# Side-chain preferences of a minibinder against ribosomal protein bS20

The target is bS20 from Chloroflexota, a protein of the small ribosomal subunit.

Target sequence: MPSRKAARQSVKRYRRNQSVRRTTRTAIAGARRAVASGNEEVAEPAIRSAISLLDKAVKKGVLHKNNASRRKARLEARLNQIKN

The starting design is a minibinder of 85 residues: SDDDGPFSPEEAAELLSVQKDAKRELIEIYEAGDEPDYTPDMSVLLRMVFEKFGYTAAEFDAFVNDAPQDEAIATLKELLRKLEQ

A model of the two together, with the target as the first chain:
Amino acid sequence: MPSRKAARQSVKRYRRNQSVRRTTRTAIAGARRAVASGNEEVAEPAIRSAISLLDKAVKKGVLHKNNASRRKARLEARLNQIKN
Amino acid sequence: SDDDGPFSPEEAAELLSVQKDAKRELIEIYEAGDEPDYTPDMSVLLRMVFEKFGYTAAEFDAFVNDAPQDEAIATLKELLRKLEQ
Repeated sequence: MPSRKAARQSVKRYRRNQSVRRTTRTAIAGARRAVASGNEEVAEPAIRSAISLLDKAVKKGVLHKNNASRRKARLEARLNQIKN
Repeated sequence: SDDDGPFSPEEAAELLSVQKDAKRELIEIYEAGDEPDYTPDMSVLLRMVFEKFGYTAAEFDAFVNDAPQDEAIATLKELLRKLEQ
């Protein structure tokens, strides 16, 4: 069981970081939809925007660096499938 | 000591609200086909709920690391239902 102190801290941090998590998730979802459309002209800018937001979230300490790197790699791979 | 004591009614209500919000957020992520972010703060909030309803640490770890999307959504929705009782 996590301690009461850890729980209090996690509640505070969850609330504080909620908008950054939501903005990043919205951009990733938009990039995925753009890739699913098959339109490279729409998908590439959407992916670059999502990558920029992932980098910013890491800088703010909202996401782990390894999580962001994994998500970026997946977005680039999906874009490459369209280009092929 | 008061710092280590039980949550006040206000603290308990806020914890519950956040725990529900975190599960709704995770369901939304899974339904969108995205990867959930099990940050330390998310993991603490989620583990507390799993333990409250009788899951073992191994079952929690399996959920976080290995659960398929449909199973994860079903589990999160069931936990939400239990929290809302």

The site is largely helical and strongly basic. It runs from the target's N-terminus along a helix bearing R4, K5, R8, R13, R15, R21, R25 and R32, with V11 and Y14 offering less polar surface, and extends to a patch around L63, H64, N67, R70, R71 and R74. All structures and outcomes here are computed predictions, untested by experiment. Each variant is compared with the parent sequence, meaning the best design up to that point.

## 1. A22→S + L45→Y

Binder A22, in helix 1, rests against target Y14, while L45, in helix 2, lies against target S10 and Y14. The variant ranks level with the parent sequence, which is retained. Both new residues keep these contacts, and S22 adds a backbone hydrogen bond to Y14. The region appears to accommodate extra polarity and bulk without rewarding them.

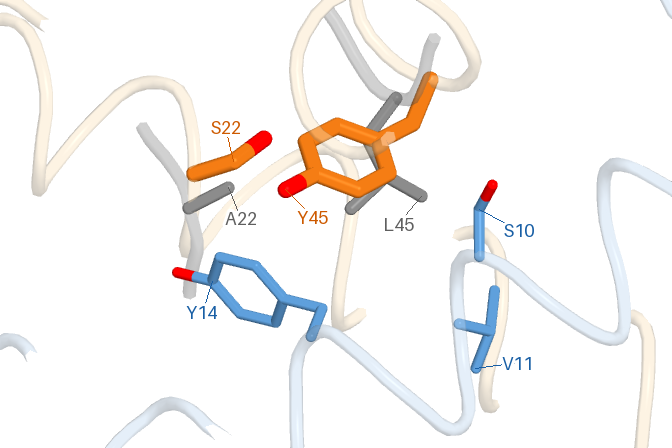
The A22→S + L45→Y substitutions near target S10, V11 and Y14, with old side chains in gray, new ones in orange and target residues in blue. These views use one predicted model apiece and draw its polar contacts as dashes; the text goes by what most predictions agree on, which may be fewer bonds.

## 2. G5→A + E35→Q

Both are binder loop positions. The G5 backbone hydrogen-bonds to target R4, while E35 forms salt bridges with target R70 and R74 and a backbone hydrogen bond to R71. Predicted binding is essentially unchanged, and neither substitution is kept. The A5 backbone bonds to R8 instead, and Q35 only grazes N67. The salt bridges may be dispensable, as exposed ion pairs often are.

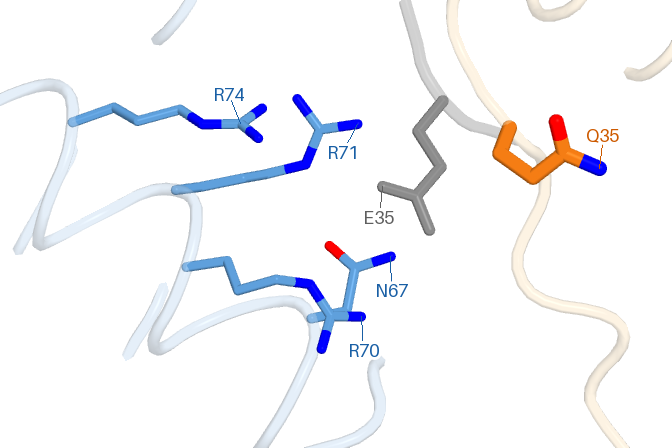
E35→Q beside target N67, R70, R71 and R74.

## 3. P6→D

P6, in the binder's N-terminal loop, makes only glancing contact with target R4 and R8. Aspartate leaves the ranking about where it was and is not adopted. D6 gains a salt bridge with R4 and a backbone hydrogen bond to R8, but losing proline's rigidity may offset them.

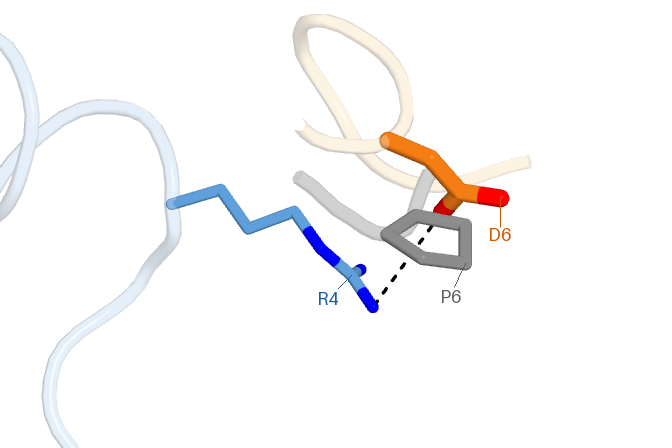
P6→D beside target R4.

## 4. F7→W + E28→P

The binder's loop residue F7 lies against target R4 and R8, and E28, in helix 1, pairs with target R25. This variant ranks neither better nor worse, so the parent sequence stands. W7 additionally reaches target A7, while P28 has no persistent target contact. Binder D37 now pairs with R25, which may compensate.

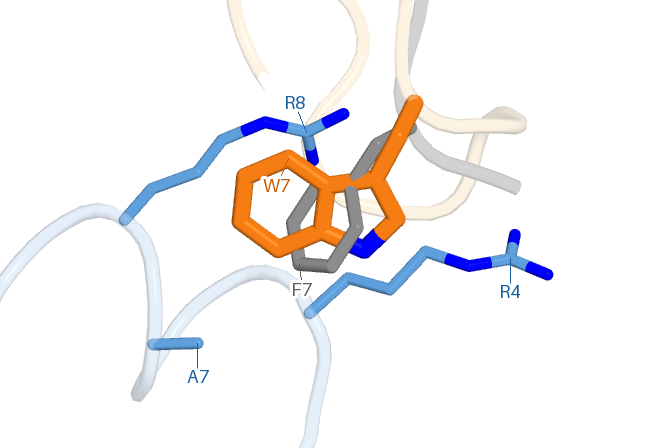
F7→W with target R4, A7 and R8.

## 5. D3→E

Near the binder's N-terminus, D3 just brushes target R8. Lengthening it has no appreciable effect on predicted binding, and the substitution is dropped. E3 engages target K5 through side-chain contact, a salt bridge and a hydrogen bond between backbones, and its backbone also bonds to R8. Such polar contacts may barely repay the cost of displacing water.

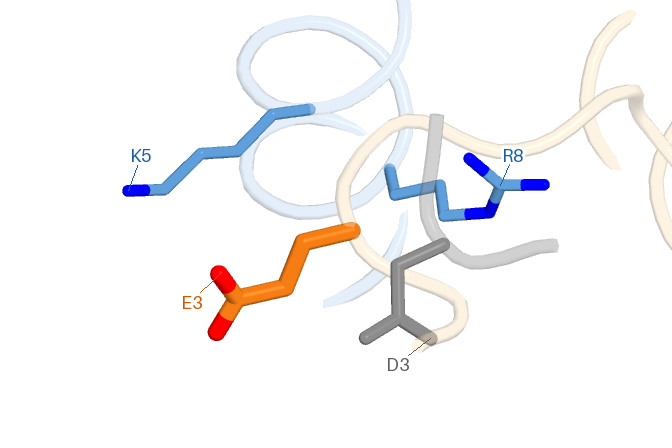
D3→E with target K5 and R8, the old binder superposed on the new pose.

## 6. D3→Y

The same binder aspartate, only loosely in touch with target R8, becomes aromatic. The variant ranks better and becomes the parent sequence. Y3 lies against R8 and bonds to it through the backbone. An aromatic ring suits arginine's flat guanidinium group and aliphatic stem, which could explain why tyrosine helps where glutamate does not. Farther away, binder E25, P36 and D37 also gain contacts.

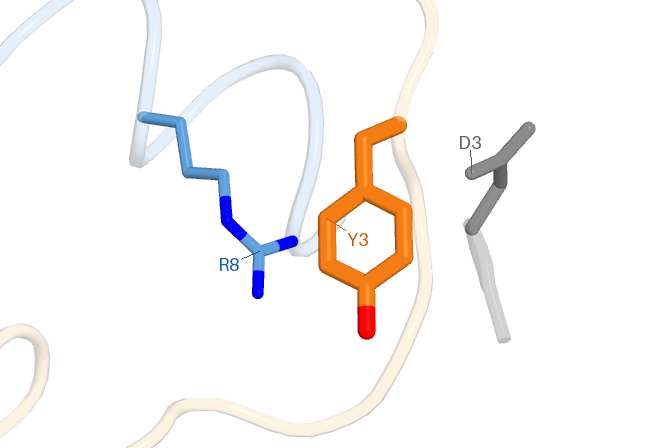
D3→Y beside target R8.

## 7. F7→Q

Binder F7, whose ring lies against target R4 and R8, is exchanged for a polar amide. The substitution is predicted to diminish binding and is rejected. Q7 scarcely reaches R4, and binder Y3, D4 and G5 lose contacts with target K5 or R8. A large nonpolar side chain here probably helps seat the whole loop.

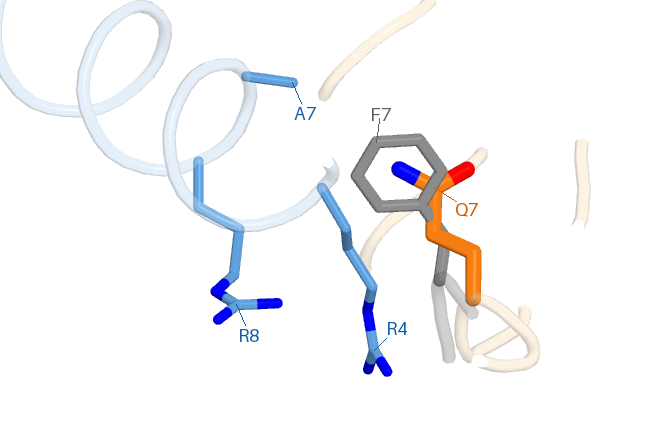
F7→Q with target R4, A7 and R8.

## 8. D37→F + R47→Q

D37, in the binder's central loop, nestles against target L63, H64 and N67 and hydrogen-bonds to both the backbone and side chain of H64. R47, in helix 2, touches target P2. The pair ranks worse and is discarded. Q47 still touches P2, whereas F37 gives up H64 and N67 and lies against target I28, L63 and R71. The lost hydrogen bonds are a plausible cause, though this variant cannot separate the substitutions.

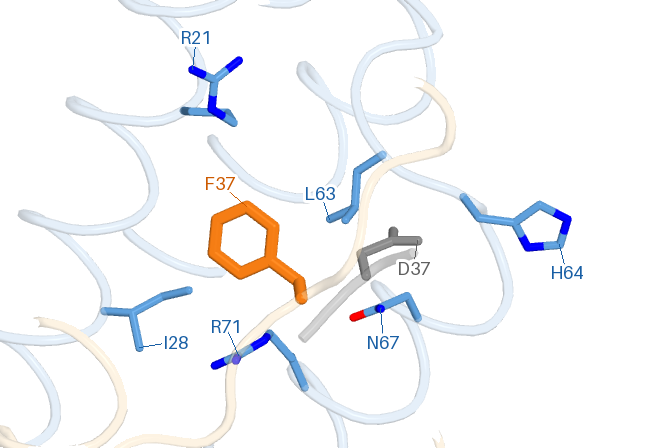
D37→F among target R21, I28, L63, H64, N67 and R71.

## 9. D37→F

Here binder D37, the hydrogen-bonding partner of target H64, is replaced on its own. The variant again ranks worse than the parent sequence, which stays, so this substitution suffices for a loss. F37 meets target T24, R25, L63 and R71, while binder P36 and T39 lose their contacts with target N67 and H64, respectively. New nonpolar contact apparently cannot replace a small polar anchor.

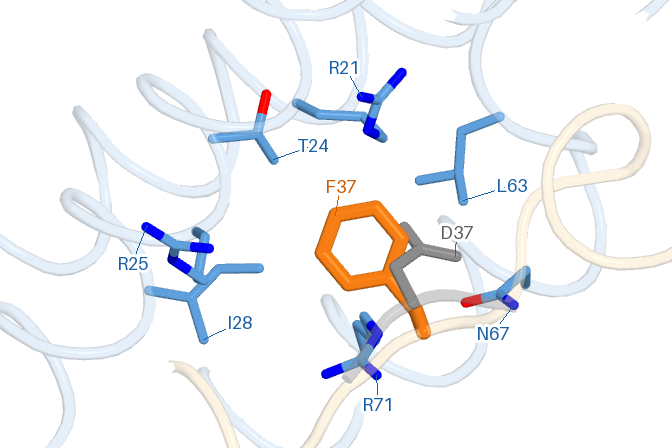
D37→F among target R21, T24, R25, I28, L63, N67 and R71, the old binder superposed on the new pose.

## 10. G5→Y + F7→W

The binder's G5 backbone now bonds to target R4 and R8, the arginines that F7 also touches. Enlarging both residues is predicted to diminish binding, and neither substitution is carried forward. Y5 keeps the backbone bonds and leans on R8, and W7 reaches target A7, but binder D4, E25 and E28 lose contacts. Since W7 is tolerated in variant 4, the bulk of Y5, or crowding between the rings, is the likelier cause.

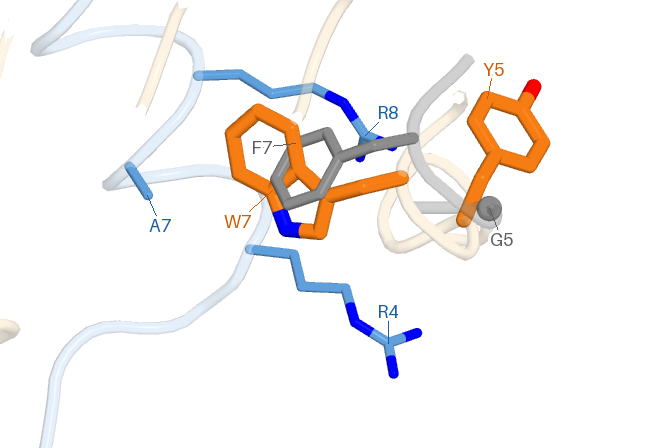
G5→Y + F7→W with target R4, A7 and R8.

## 11. A32→E + D41→E

Binder A32, at the end of helix 1, makes a backbone hydrogen bond to target R32. D41, in helix 2, lies against target S10 and R13 and forms a salt bridge with the latter. Together the substitutions are predicted to boost binding, and the variant becomes the parent sequence. E32 keeps the backbone bond and pairs with target R25, which binder E25 releases. E41 preserves its predecessor's contacts and extends to target Y14. Added negative charge and longer reach both suit this surface, but neither substitution can be credited alone.

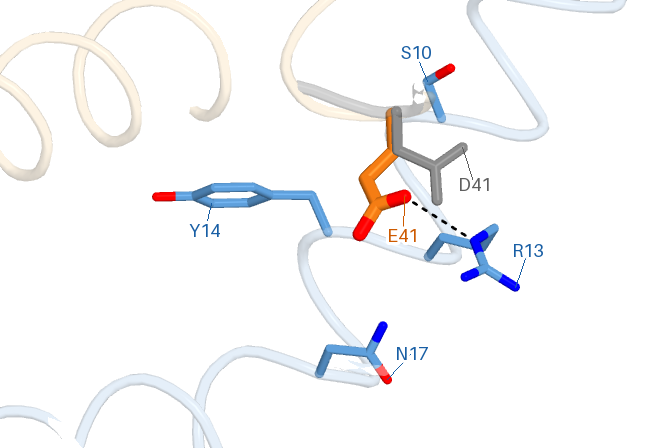
D41→E with target S10, R13, Y14 and N17.

## 12. R47→M

In helix 2, binder R47 touches only target P2. With methionine the ranking is much the same, and arginine stays. M47 maintains the contact, suggesting that it depends on the aliphatic part of the side chain more than on charge.

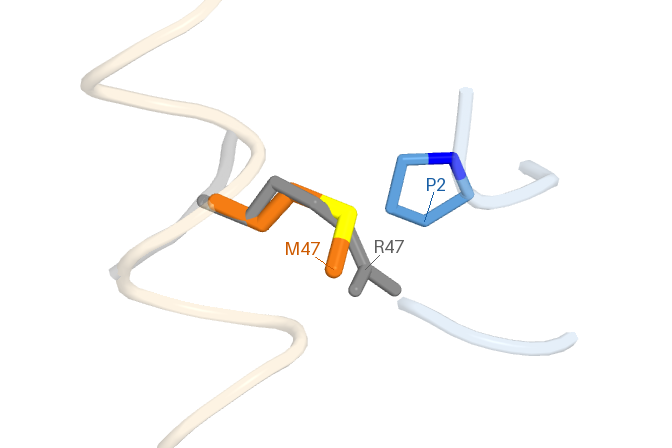
R47→M beside target P2.

## 13. F7→M

Binder F7, set against target R4 and R8, gives way to a flexible nonpolar residue. Predicted binding holds steady, and the parent sequence is kept. M7 retains contact with R8 only. Given that glutamine fares worse, nonpolar bulk seems to matter more here than aromaticity.

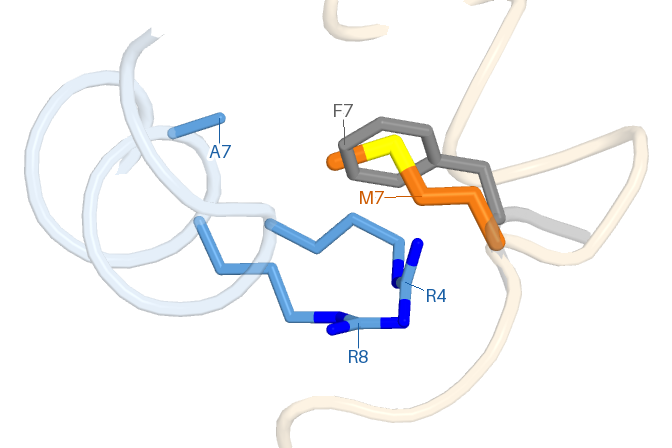
F7→M with target R4, A7 and R8.

## 14. E41→Y

Binder E41 lies along target S10, R13 and Y14, with a salt bridge to R13. Tyrosine ranks worse and is not retained. Y41 touches the same residues and hydrogen-bonds to target R21, but cannot form the salt bridge. The negative charge therefore appears to matter.

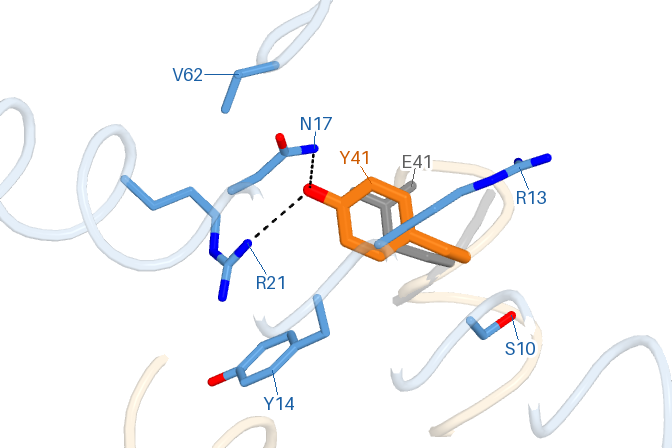
E41→Y among target S10, R13, Y14, N17, R21 and V62.

## 15. D4→N + E25→V

The binder's loop residue D4 hydrogen-bonds with target R4 and K5 and rests against K5. E25, in helix 1, hydrogen-bonds to target Y14 and lies against R21, forming a salt bridge with it. The variant ranks far worse and is rejected. N4 preserves the contacts of D4, whereas V25 only skims target Y14 and R25, and binder S17, E35 and D37 lose hydrogen bonds. Losing E25 is the likelier explanation, although removing the charge of D4 may contribute.

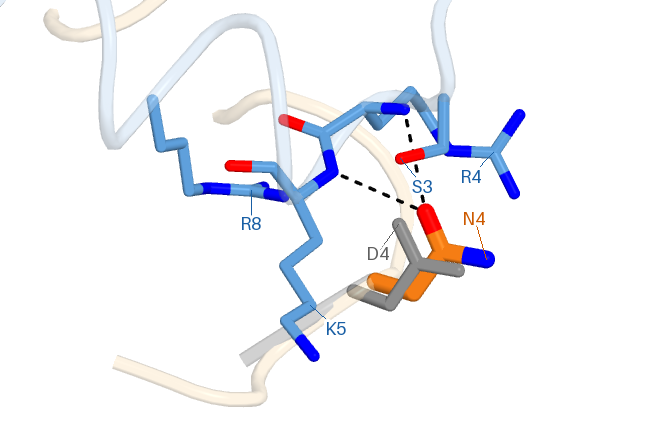
D4→N with target S3, R4, K5 and R8.

## 16. L15→I

Binder L15, in helix 1, makes a hydrophobic contact with target V11. Its isomer ranks about equally, and leucine remains. I15 also touches V11, so the position of the branch seems to matter little.

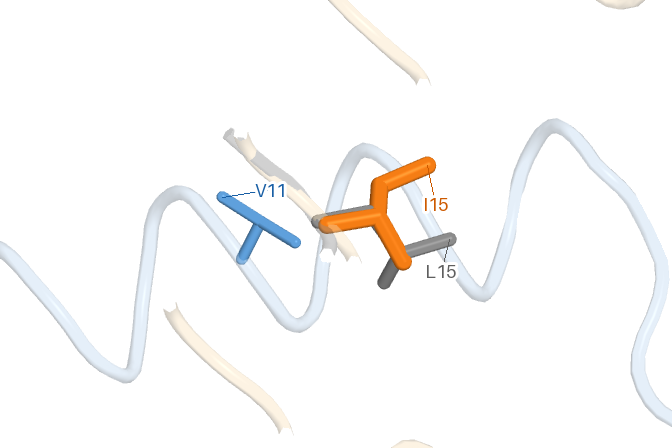
L15→I beside target V11.

## 17. A22→K + E25→Y

Binder A22 sits against target Y14 and bonds to it through the backbone, while E25 links target Y14 and R21. This pair is predicted to diminish binding sharply and is discarded. The variant has no reliably predicted pose, so its contacts cannot explain the result. Plausibly, lysine crowds Y14 and brings positive charge to a basic surface, while tyrosine forfeits the R21 salt bridge.

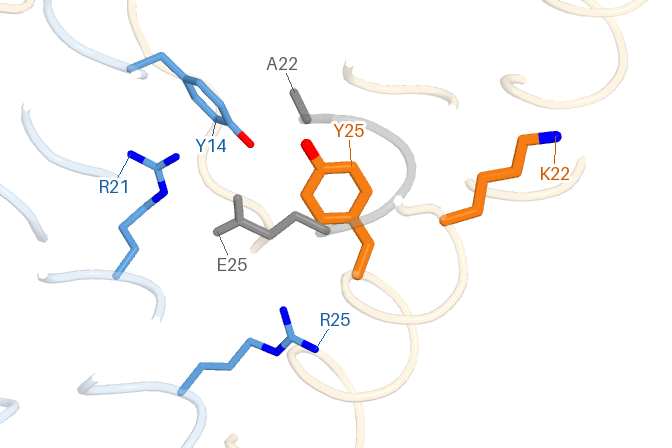
A22→K + E25→Y with target Y14, R21 and R25, the variant superposed on the earlier design's pose.

## 18. E41→R

This substitution reverses the charge of binder E41, the salt-bridge partner of target R13. The variant ranks worse, leaving the parent sequence in place. R41 hydrogen-bonds to target Q9 and, through its backbone, to S10, but places a positive charge close to R13. As with tyrosine, new hydrogen bonds seem not to replace the ion pair, and repulsion probably contributes.

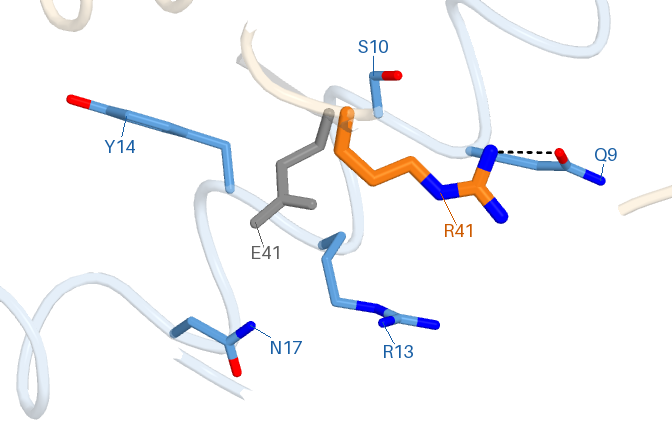
E41→R among target Q9, S10, R13, Y14 and N17.

## The resulting design

The best design overall is variant 11, which carries D3→Y + A32→E + D41→E. It ranks far better than the starting design, and its interface is predicted with confidence.

Final sequence: SDYDGPFSPEEAAELLSVQKDAKRELIEIYEEGDEPDYTPEMSVLLRMVFEKFGYTAAEFDAFVNDAPQDEAIATLKELLRKLEQ

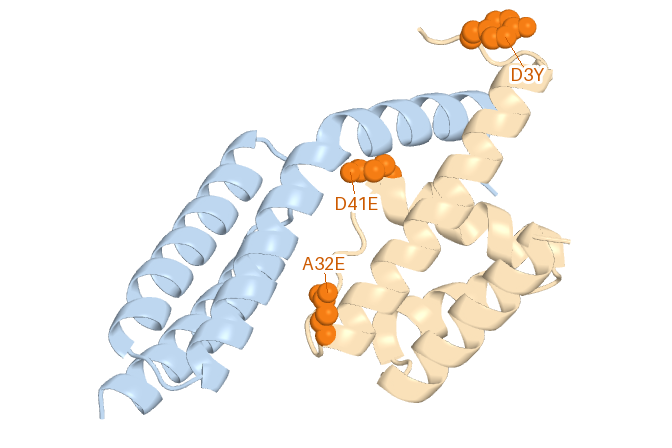
The final complex, with the target in pale blue, the binder in pale orange and side chains that differ from the start as orange spheres.

## What the target favors

The predictions favor an acidic binder with well-placed nonpolar side chains. In the binder's N-terminal loop, they favor tyrosine at position 3 against target R8, and a large nonpolar residue, such as phenylalanine or methionine, at position 7. Position 5 is probably best kept small.

Farther along, they favor an acid at binder position 41 facing target R13, and aspartate at 37 bonding to target H64. Glutamate at 25, linking target Y14 and R21, may be especially important: both variants lacking it rank far worse, though each carries a second substitution. Glutamate at 32, facing target R25, belongs to a favorable pair. Binder L15, V18, A22, M42 and L45 supply the modelled contact around target V11 and Y14, and positions 15 and 47 tolerate the nonpolar replacements tried.

The predictions argue against glutamine at binder position 7, phenylalanine at 37, and tyrosine or arginine at 41. They also give no reason to add salt bridges indiscriminately, since new ones at positions 3 and 6 leave the ranking essentially unchanged.